Mutating a minibinder against an eCIS core domain-containing protein

The target was an eCIS core domain-containing protein from Bacteroidota, or possibly one domain of it.

Target sequence: MKVRIKENSLLAKIAARKMKADKVAIVFGNTIHLHQTTRTEFLDNKEWVCHELKHVEQYKRNGFVVFICKYLFDWLKNGYYNNKFEVEARRSELEIEKIKTTEFI

The site was mostly helical. One stretch of the target presented Leu10, Leu11 and Ile14 alongside the positively charged Lys6, Arg17 and Lys18. A strand supplied Phe28, and a largely hydrophobic helical surface ran from Phe64 to Asn78. The binder had 85 residues and met this site with two helices and adjoining loops.

Starting design: NEVEGMSEAGLEARIRALYAAILKRQNQLIAAMTEADENQDDSEIASRMERRIFSLLDQLEEDMRQLMEATRALRAIRGLPPEDQ

The two are predicted to dock like this:
Amino acid sequence: MKVRIKENSLLAKIAARKMKADKVAIVFGNTIHLHQTTRTEFLDNKEWVCHELKHVEQYKRNGFVVFICKYLFDWLKNGYYNNKFEVEARRSELEIEKIKTTEFI
Amino acid sequence: NEVEGMSEAGLEARIRALYAAILKRQNQLIAAMTEADENQDDSEIASRMERRIFSLLDQLEEDMRQLMEATRALRAIRGLPPEDQ
């Protein structure tokens, strides 16, 4: 699987402002957008990488538009932590073998 | 409470309108996010798209909240339990 990493991303910066967070990784399609963290720092944190790779899979499984819609509704119903897509991503954080089959571009 | 006292038909019409608005806003949000990403090194485009993204998110959150409220009210009129997921 090919996944892009984009450092110093405007989308990640916007997400950080919305969430009032410092370091952010946010997935948009097949690209992991980073704010306040580098490619190297992000890739060294295997649990975080696996978390974001699950979001890439969620985009692929649902389709781009449908996933964003489902994500936002679930966030409003259940909050960020209990959002079912975030729960699924957190449950995937120990699946580090997926990193070996991923080409980061 | 804007939905209190509305008829079943009134709530159905409101729900249809909110759903259409949400779909339109979501497509606009995706387009704005895509344009921001593709042009992030152009400071004028980046600034404009950031403002648009925030505006669209605010509108979506309000419309989605109103949709959930109208849906809850309609389910109550029909004798259905509140949606809890």
């Amino acid at each position: 699987m090919k996944v892009r990493i984009k450092e110093n991303s405007l989308l990640a910066k916007i997400a950080a402002r919305k969430m009032k967070a410092d370091k952010v990784a946010i997935v948009f399609g097949n690209t992991i957008h980073l704010h306040q963290t580098t490619r190297t720092e992000f890739l060294d944190n295997k649990e975080w990488v696996c978390h974001e790779l699950k979001h890439v899979e969620q985009y692929k499984r649902n389709g781009f538009v449908v996933f964003i819609c489902k994500y936002l509704f679930d966030w409003l119903k259940n909050g960020y932590y209990n959002n079912k897509f975030e729960v699924e991503a957190r449950r995937s954080e120990l699946e580090i073998e997926k990193i070996k089959t991923t080409e980061f571009i | 409470n804007e939905v209190e006292g509305m008829s079943e038909a009134g709530l159905e019409a409101r729900i249809r309108a909110l759903y259409a608005a949400i779909l339109k806003r979501q497509n606009q949000l995706i387009a704005a996010m895509t344009e921001a990403d593709e042009n992030q090194d152009d400071s004028e485009i980046a600034s404009r798209m950031e403002r648009r993204i925030f505006s669209l998110l605010d509108q979506l959150e309000e419309d989605m909240r109103q949709l959930m409220e109208a849906t809850r009210a309609l389910r109550a009129i029909r004798g259905l339990p509140p949606e809890d997921q």

All structures and outcomes here were computed, so each verdict reflects a prediction about the interface and not a laboratory measurement.

1. What F54L and E83D did together, basically, was leave predicted binding as it was. In the binder's second helix, Phe54 had rested against target Ile14 and Lys18, while the smaller leucine reached only Ile14. In a binder loop, Asp83 kept the salt bridge that glutamate had made with target Lys77. Retaining a hydrophobic contact and a negative charge may have been enough. The starting design remained the best design so far.

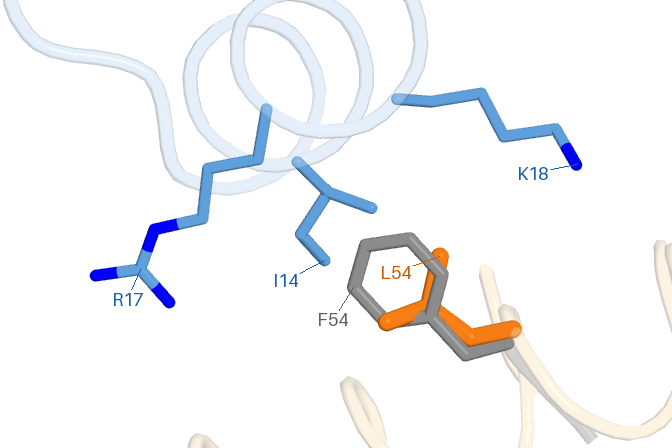
F54L beside target Ile14, Arg17 and Lys18, with the old side chain in gray, the new one in orange and target residues in blue. Here and below, any dashes link polar atoms that lie close in one sampled model; some don't hold up in repeat predictions, and the text doesn't count them.

2. For the N27Q and A46E variant, the predicted affinity declined. Asn27, in the binder's first helix, had grazed target Val65, and glutamine made no lasting contact. In the second helix, replacing Ala46 with glutamate turned a slight touch on target Leu10 into packing against Leu10 and Lys13, with salt bridges to Lys13 and Arg17. These apparent gains did not explain the decline, and neither mutation could be blamed alone. Both were dropped.

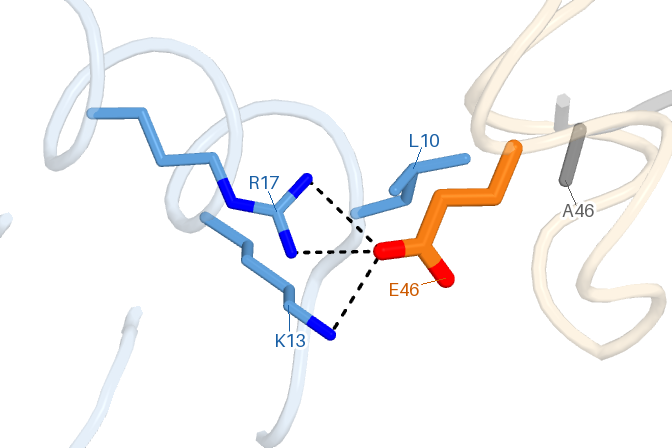
A46E with target Leu10, Lys13 and Arg17.

3. Per the model, A36G with E83D greatly impaired recognition of the target. Binder Ala36 had lightly touched target Leu10 and Leu11, and binder Glu83 had paired with target Lys77, but the variant could not be placed reliably. Since E83D had been tolerated in design 1, suspicion fell on the glycine, whose flexibility may have destabilized the first helix. A36G was not tested alone, and neither mutation was kept.

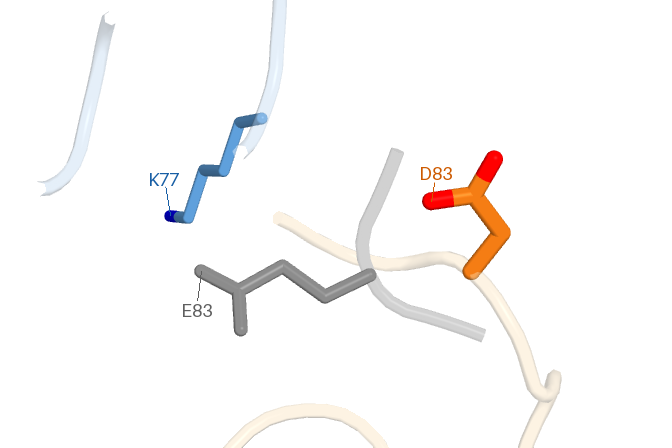
E83D near target Lys77, with the variant laid onto the earlier design's pose.

4. T34I was worth a look, because it improved predicted binding. Thr34, in the binder's first helix, had only brushed target Phe28, whereas isoleucine packed against it. Fuller contact with that aromatic side chain plausibly helped, though the interface also shifted elsewhere. Binder Tyr19, Leu29 and Leu57 gained packing on target Phe73, Leu72 and Lys18, respectively. Binder Gln26 and Ile30 lost packing on target Ile68 and Phe64, and binder Asp37 lost its backbone hydrogen bond to target Lys6. This became the best design so far, and T34I was carried forward.

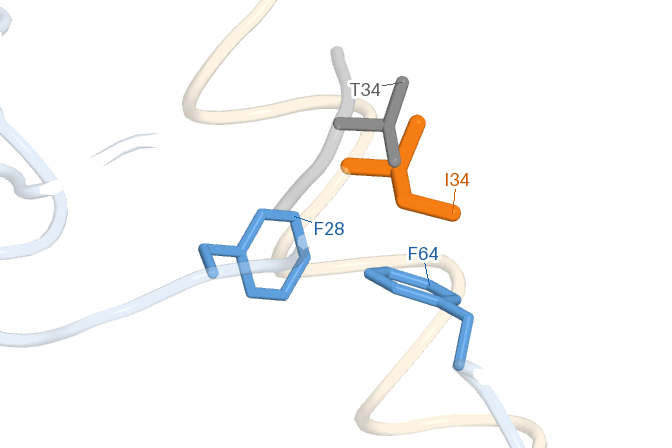
T34I with target Phe28 and Phe64.

5. What A36F did was leave modelled binding about where it stood. Binder Ala36 had scarcely reached target Leu10 and Leu11, while phenylalanine lay against both and against Ile14. Binder Ile34 also picked up target Phe64, but binder Asp37 lost its packing on target Leu11. There seemed to be room for a ring here but little need for one, and it was not kept.

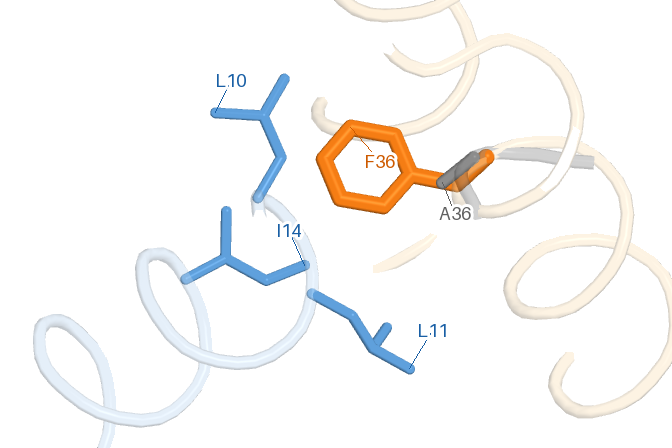
A36F with target Leu10, Leu11 and Ile14.

6. For the Y19W variant, the computed affinity declined. Both tyrosine and tryptophan at this first-helix position packed against target Phe73. However, binder Gln26 moved its hydrogen bond from the backbone of target Cys69 to that of Val65. Binder Gln26 and Ile30 regained target Ile68 and Phe64, while binder Leu29 and Phe54 lost target Leu72 and Arg17. The larger ring may have nudged the binder into a poorer fit, and tyrosine stayed.

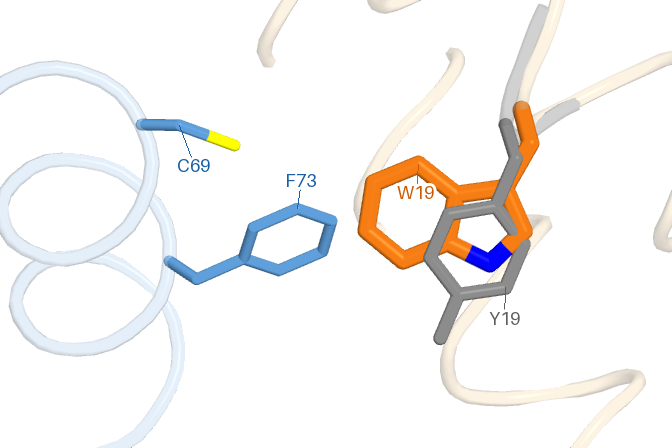
Y19W with target Cys69 and Phe73, with the old binder laid onto the new pose.

7. Per the model, N27L with E69Q enhanced recognition of the target. Binder Asn27 had skimmed target Val65, and leucine skimmed both Val65 and Cys69. Position 69, in the binder's second helix, made no persistent contact as either glutamate or glutamine. The contacts therefore explained little. Leucine favors helices more than asparagine does, and E69Q removed a negative charge, but neither effect was isolated. Both mutations joined T34I in the best design so far.

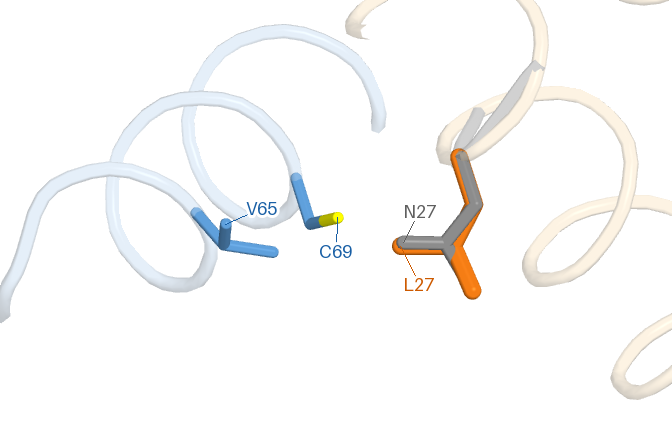
N27L with target Val65 and Cys69.

8. F54L with D63L was worth a look, because the pair hardly moved predicted binding. Binder Phe54 had contacted target Ile14, Arg17 and Lys18, and leucine again kept only Ile14. Position 63, also in the binder's second helix, had no stable partner before or after, while binder Asp37 recovered its backbone hydrogen bond to target Lys6. As in design 1, the ring's extra reach appeared dispensable. Neither mutation was retained.

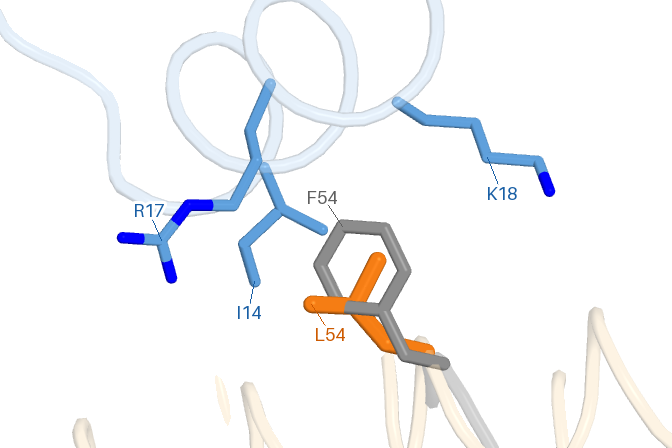
F54L with target Ile14, Arg17 and Lys18.

9. What I34Q did, basically, was leave expected binding as it was. Binder Ile34 had packed against target Phe28, and glutamine reached both Phe28 and Phe64. Glutamine has a polar tip, but its methylene groups can lie against a ring. This suggested that reaching Phe28 mattered more than being strictly hydrophobic. Isoleucine stayed.

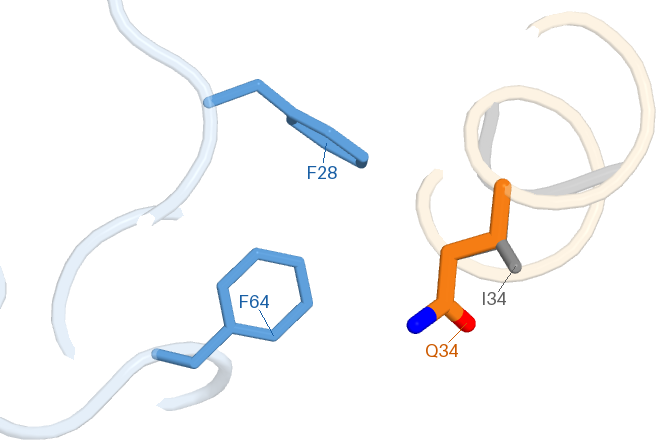
I34Q with target Phe28 and Phe64.

10. For the Q85I variant, the predicted affinity held steady. The binder's last residue exchanged a glancing contact with target Asn78 for an equally faint one with Lys77. Chain ends are often mobile, so a hydrophobic side chain there probably buried too little surface to matter. The mutation was set aside.

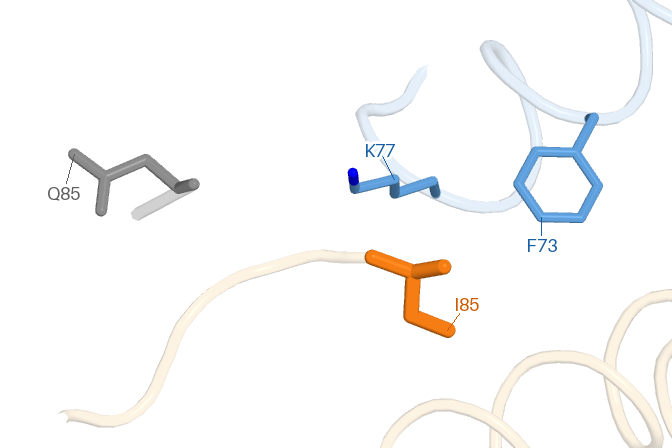
Q85I with target Phe73 and Lys77, with the old binder laid onto the new pose.

11. Per the model, Q26Y with L29V impaired recognition of the target. In the binder's first helix, Gln26 had packed against target Cys69 and hydrogen-bonded to its backbone. Tyrosine instead bonded to the backbone of target Ile68 and leaned on Ile68 and Leu72, while shortening binder Leu29 to valine removed its own contact with Leu72. Binder Ile22 moved from target Phe73 to Leu72 and Leu76, and binder Tyr19 also reached Leu76. Binder Ile30 and Leu57 lost target Val65 and Trp75. Redistributing bulk along the helix may have upset its fit, though the two effects could not be separated. Both mutations were dropped.

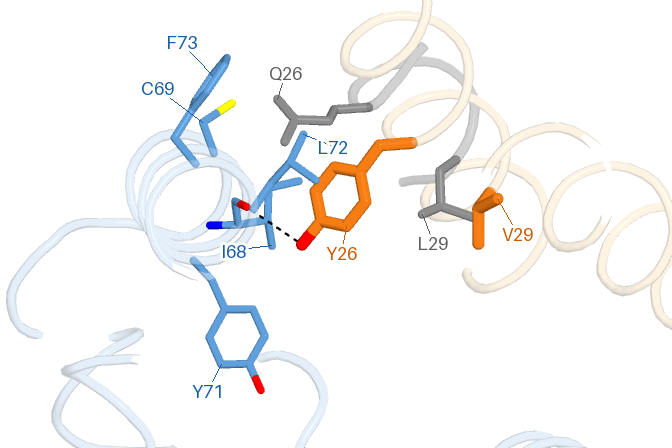
Q26Y and L29V with target Ile68, Cys69, Tyr71, Leu72 and Phe73.

12. Q26M was worth a look, because it left modelled binding much the same. Methionine gave up the hydrogen bond from binder Gln26 to the backbone of target Cys69, but nestled against Cys69, Leu72 and Phe73. Binder Ile22 lost its contact with target Phe73. Packing by the flexible, nonpolar chain may have offset these losses, so the hydrogen bond did not seem essential. Glutamine was retained.

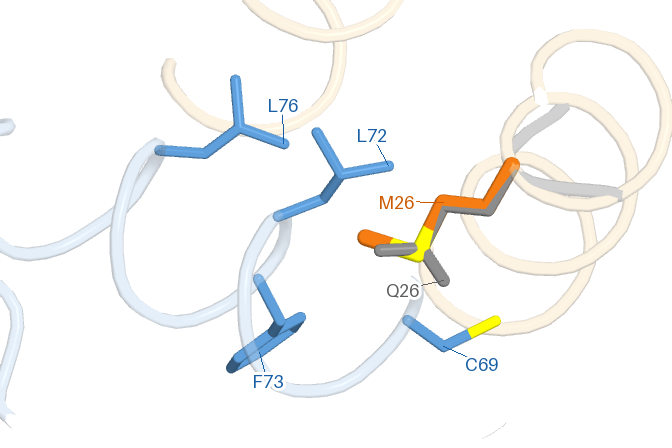
Q26M with target Cys69, Leu72, Phe73 and Leu76.

13. What I34L and A36Y did together was leave predicted binding essentially unchanged. Binder Leu34 kept isoleucine's contact with target Phe28 and added Phe64. Binder Tyr36 covered target Leu10, Leu11 and Ile14, where alanine had hardly touched. Elsewhere, binder Gln40 gained target Ser9, while binder Phe54 and Leu57 both lost target Lys18. Gains and losses may have cancelled, and neither mutation went forward.

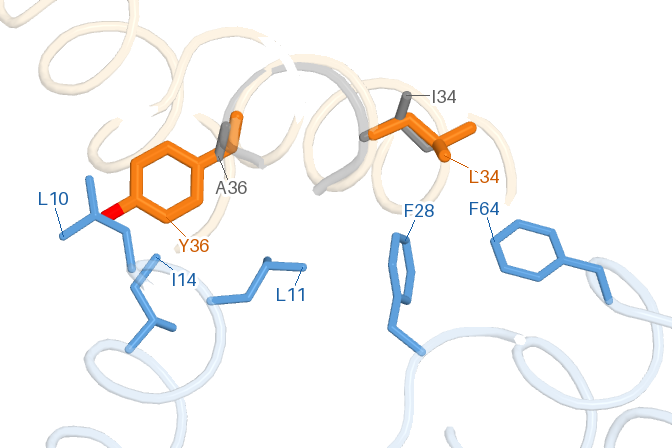
A36Y and I34L with target Leu10, Leu11, Ile14, Phe28 and Phe64.

14. For the E61K and Q85V variant, the computed affinity held steady. Glu61, in the binder's second helix, had formed a salt bridge with target Lys18 and packed against Leu76. Lysine put a like charge near target Lys18 but lay along Trp75 and Leu76. Binder Val85, like the glutamine before it, only grazed target Asn78, and binder Phe54 lost target Arg17. The salt bridge may have been worth little, or the new packing may have compensated. Neither mutation was kept.

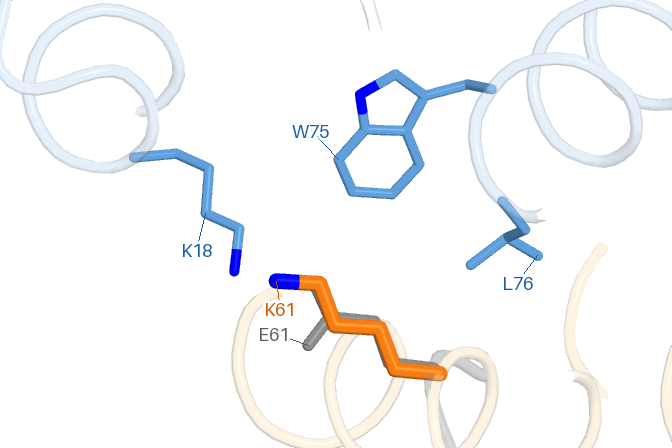
E61K with target Lys18, Trp75 and Leu76.

15. Per the model, A36F with M68Q probably left recognition of the target intact. Binder Phe36 again replaced alanine's light touch with packing on target Leu10, Leu11 and Ile14, and binder Asp37 again lost Leu11. In the binder's second helix, Met68 had only brushed target Lys77, whereas glutamine hydrogen-bonded to its backbone. Such bonds compete with water, which may explain the lack of gain. The best design so far was unchanged.

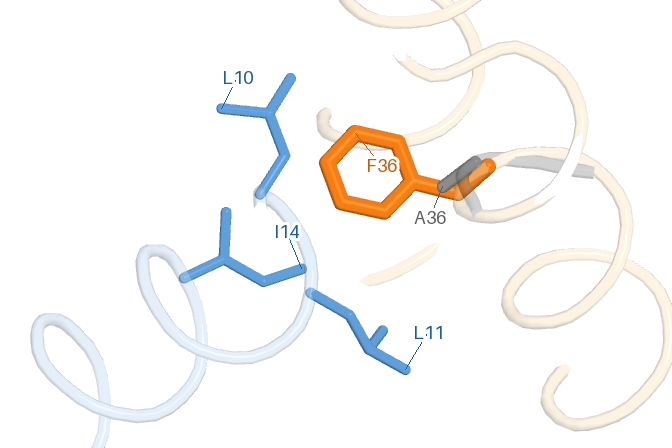
A36F beside target Leu10, Leu11 and Ile14.

16. M68Q alone was worth a look, because it did not appreciably move predicted binding. Glutamine, like methionine, made only marginal contact with target Lys77. The hydrogen bond from design 15 did not recur, suggesting that it was not a dependable feature. Methionine stayed.

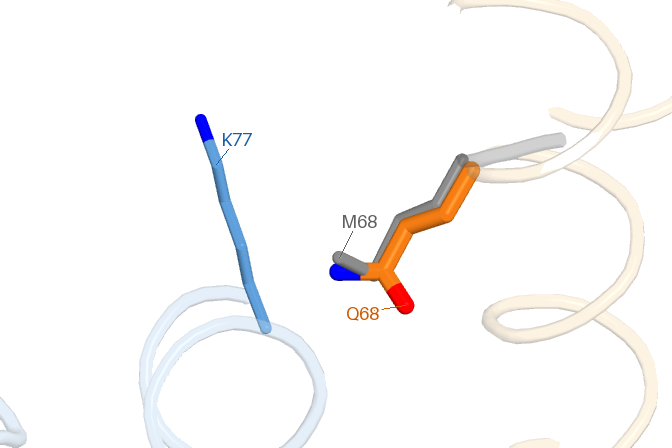
M68Q with target Lys77.

The best design overall was design 7, carrying N27L, T34I and E69Q. Its predicted binding was far better than that of the starting design, and its interface was modelled with confidence.

Final design: NEVEGMSEAGLEARIRALYAAILKRQLQLIAAMIEADENQDDSEIASRMERRIFSLLDQLEEDMRQLMQATRALRAIRGLPPEDQ

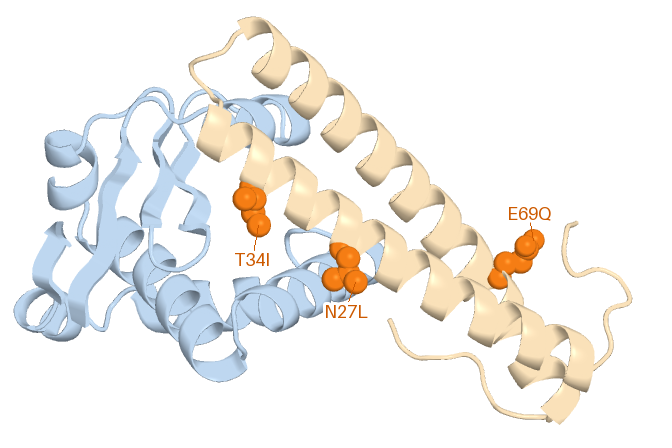
The whole final complex, with the target in pale blue, the binder in pale orange and the side chains changed by N27L, T34I and E69Q as orange spheres.

The predictions favored a broad hydrophobic face with polar partners for the target's charges. Binder Tyr19, Ile22, Leu29, Ile30, Leu57, Leu60, Met64 and Leu67 covered the target's helical surface from Val65 to Lys77, converging especially on Phe73. Binder Met33 and Ile34 met target Phe28, and binder Ile53 and Phe54 met target Ile14. Binder Asp37, Glu50 and Glu61 paired with target Lys6, Arg17 and Lys18, respectively, although the last pairing appeared replaceable. Binder Gln40 hydrogen-bonded to target Lys6 and the nearby backbone. Most of these positions were never mutated, so their importance was inferred from contacts alone.

Among the binder positions tested, the predictions favored a side chain at 34 able to pack against target Phe28, with isoleucine, leucine and glutamine all serving. They also favored Leu27 and Gln69 as a pair, and tyrosine over tryptophan at 19. Position 26 accepted glutamine or methionine, 54 accepted phenylalanine or leucine, and 36 accepted alanine or an aromatic ring. Besides Y19W, the changes they disfavored were Q26Y with L29V, N27Q with A46E and, most strongly, A36G with E83D, where glycine within the helix was the likelier cause.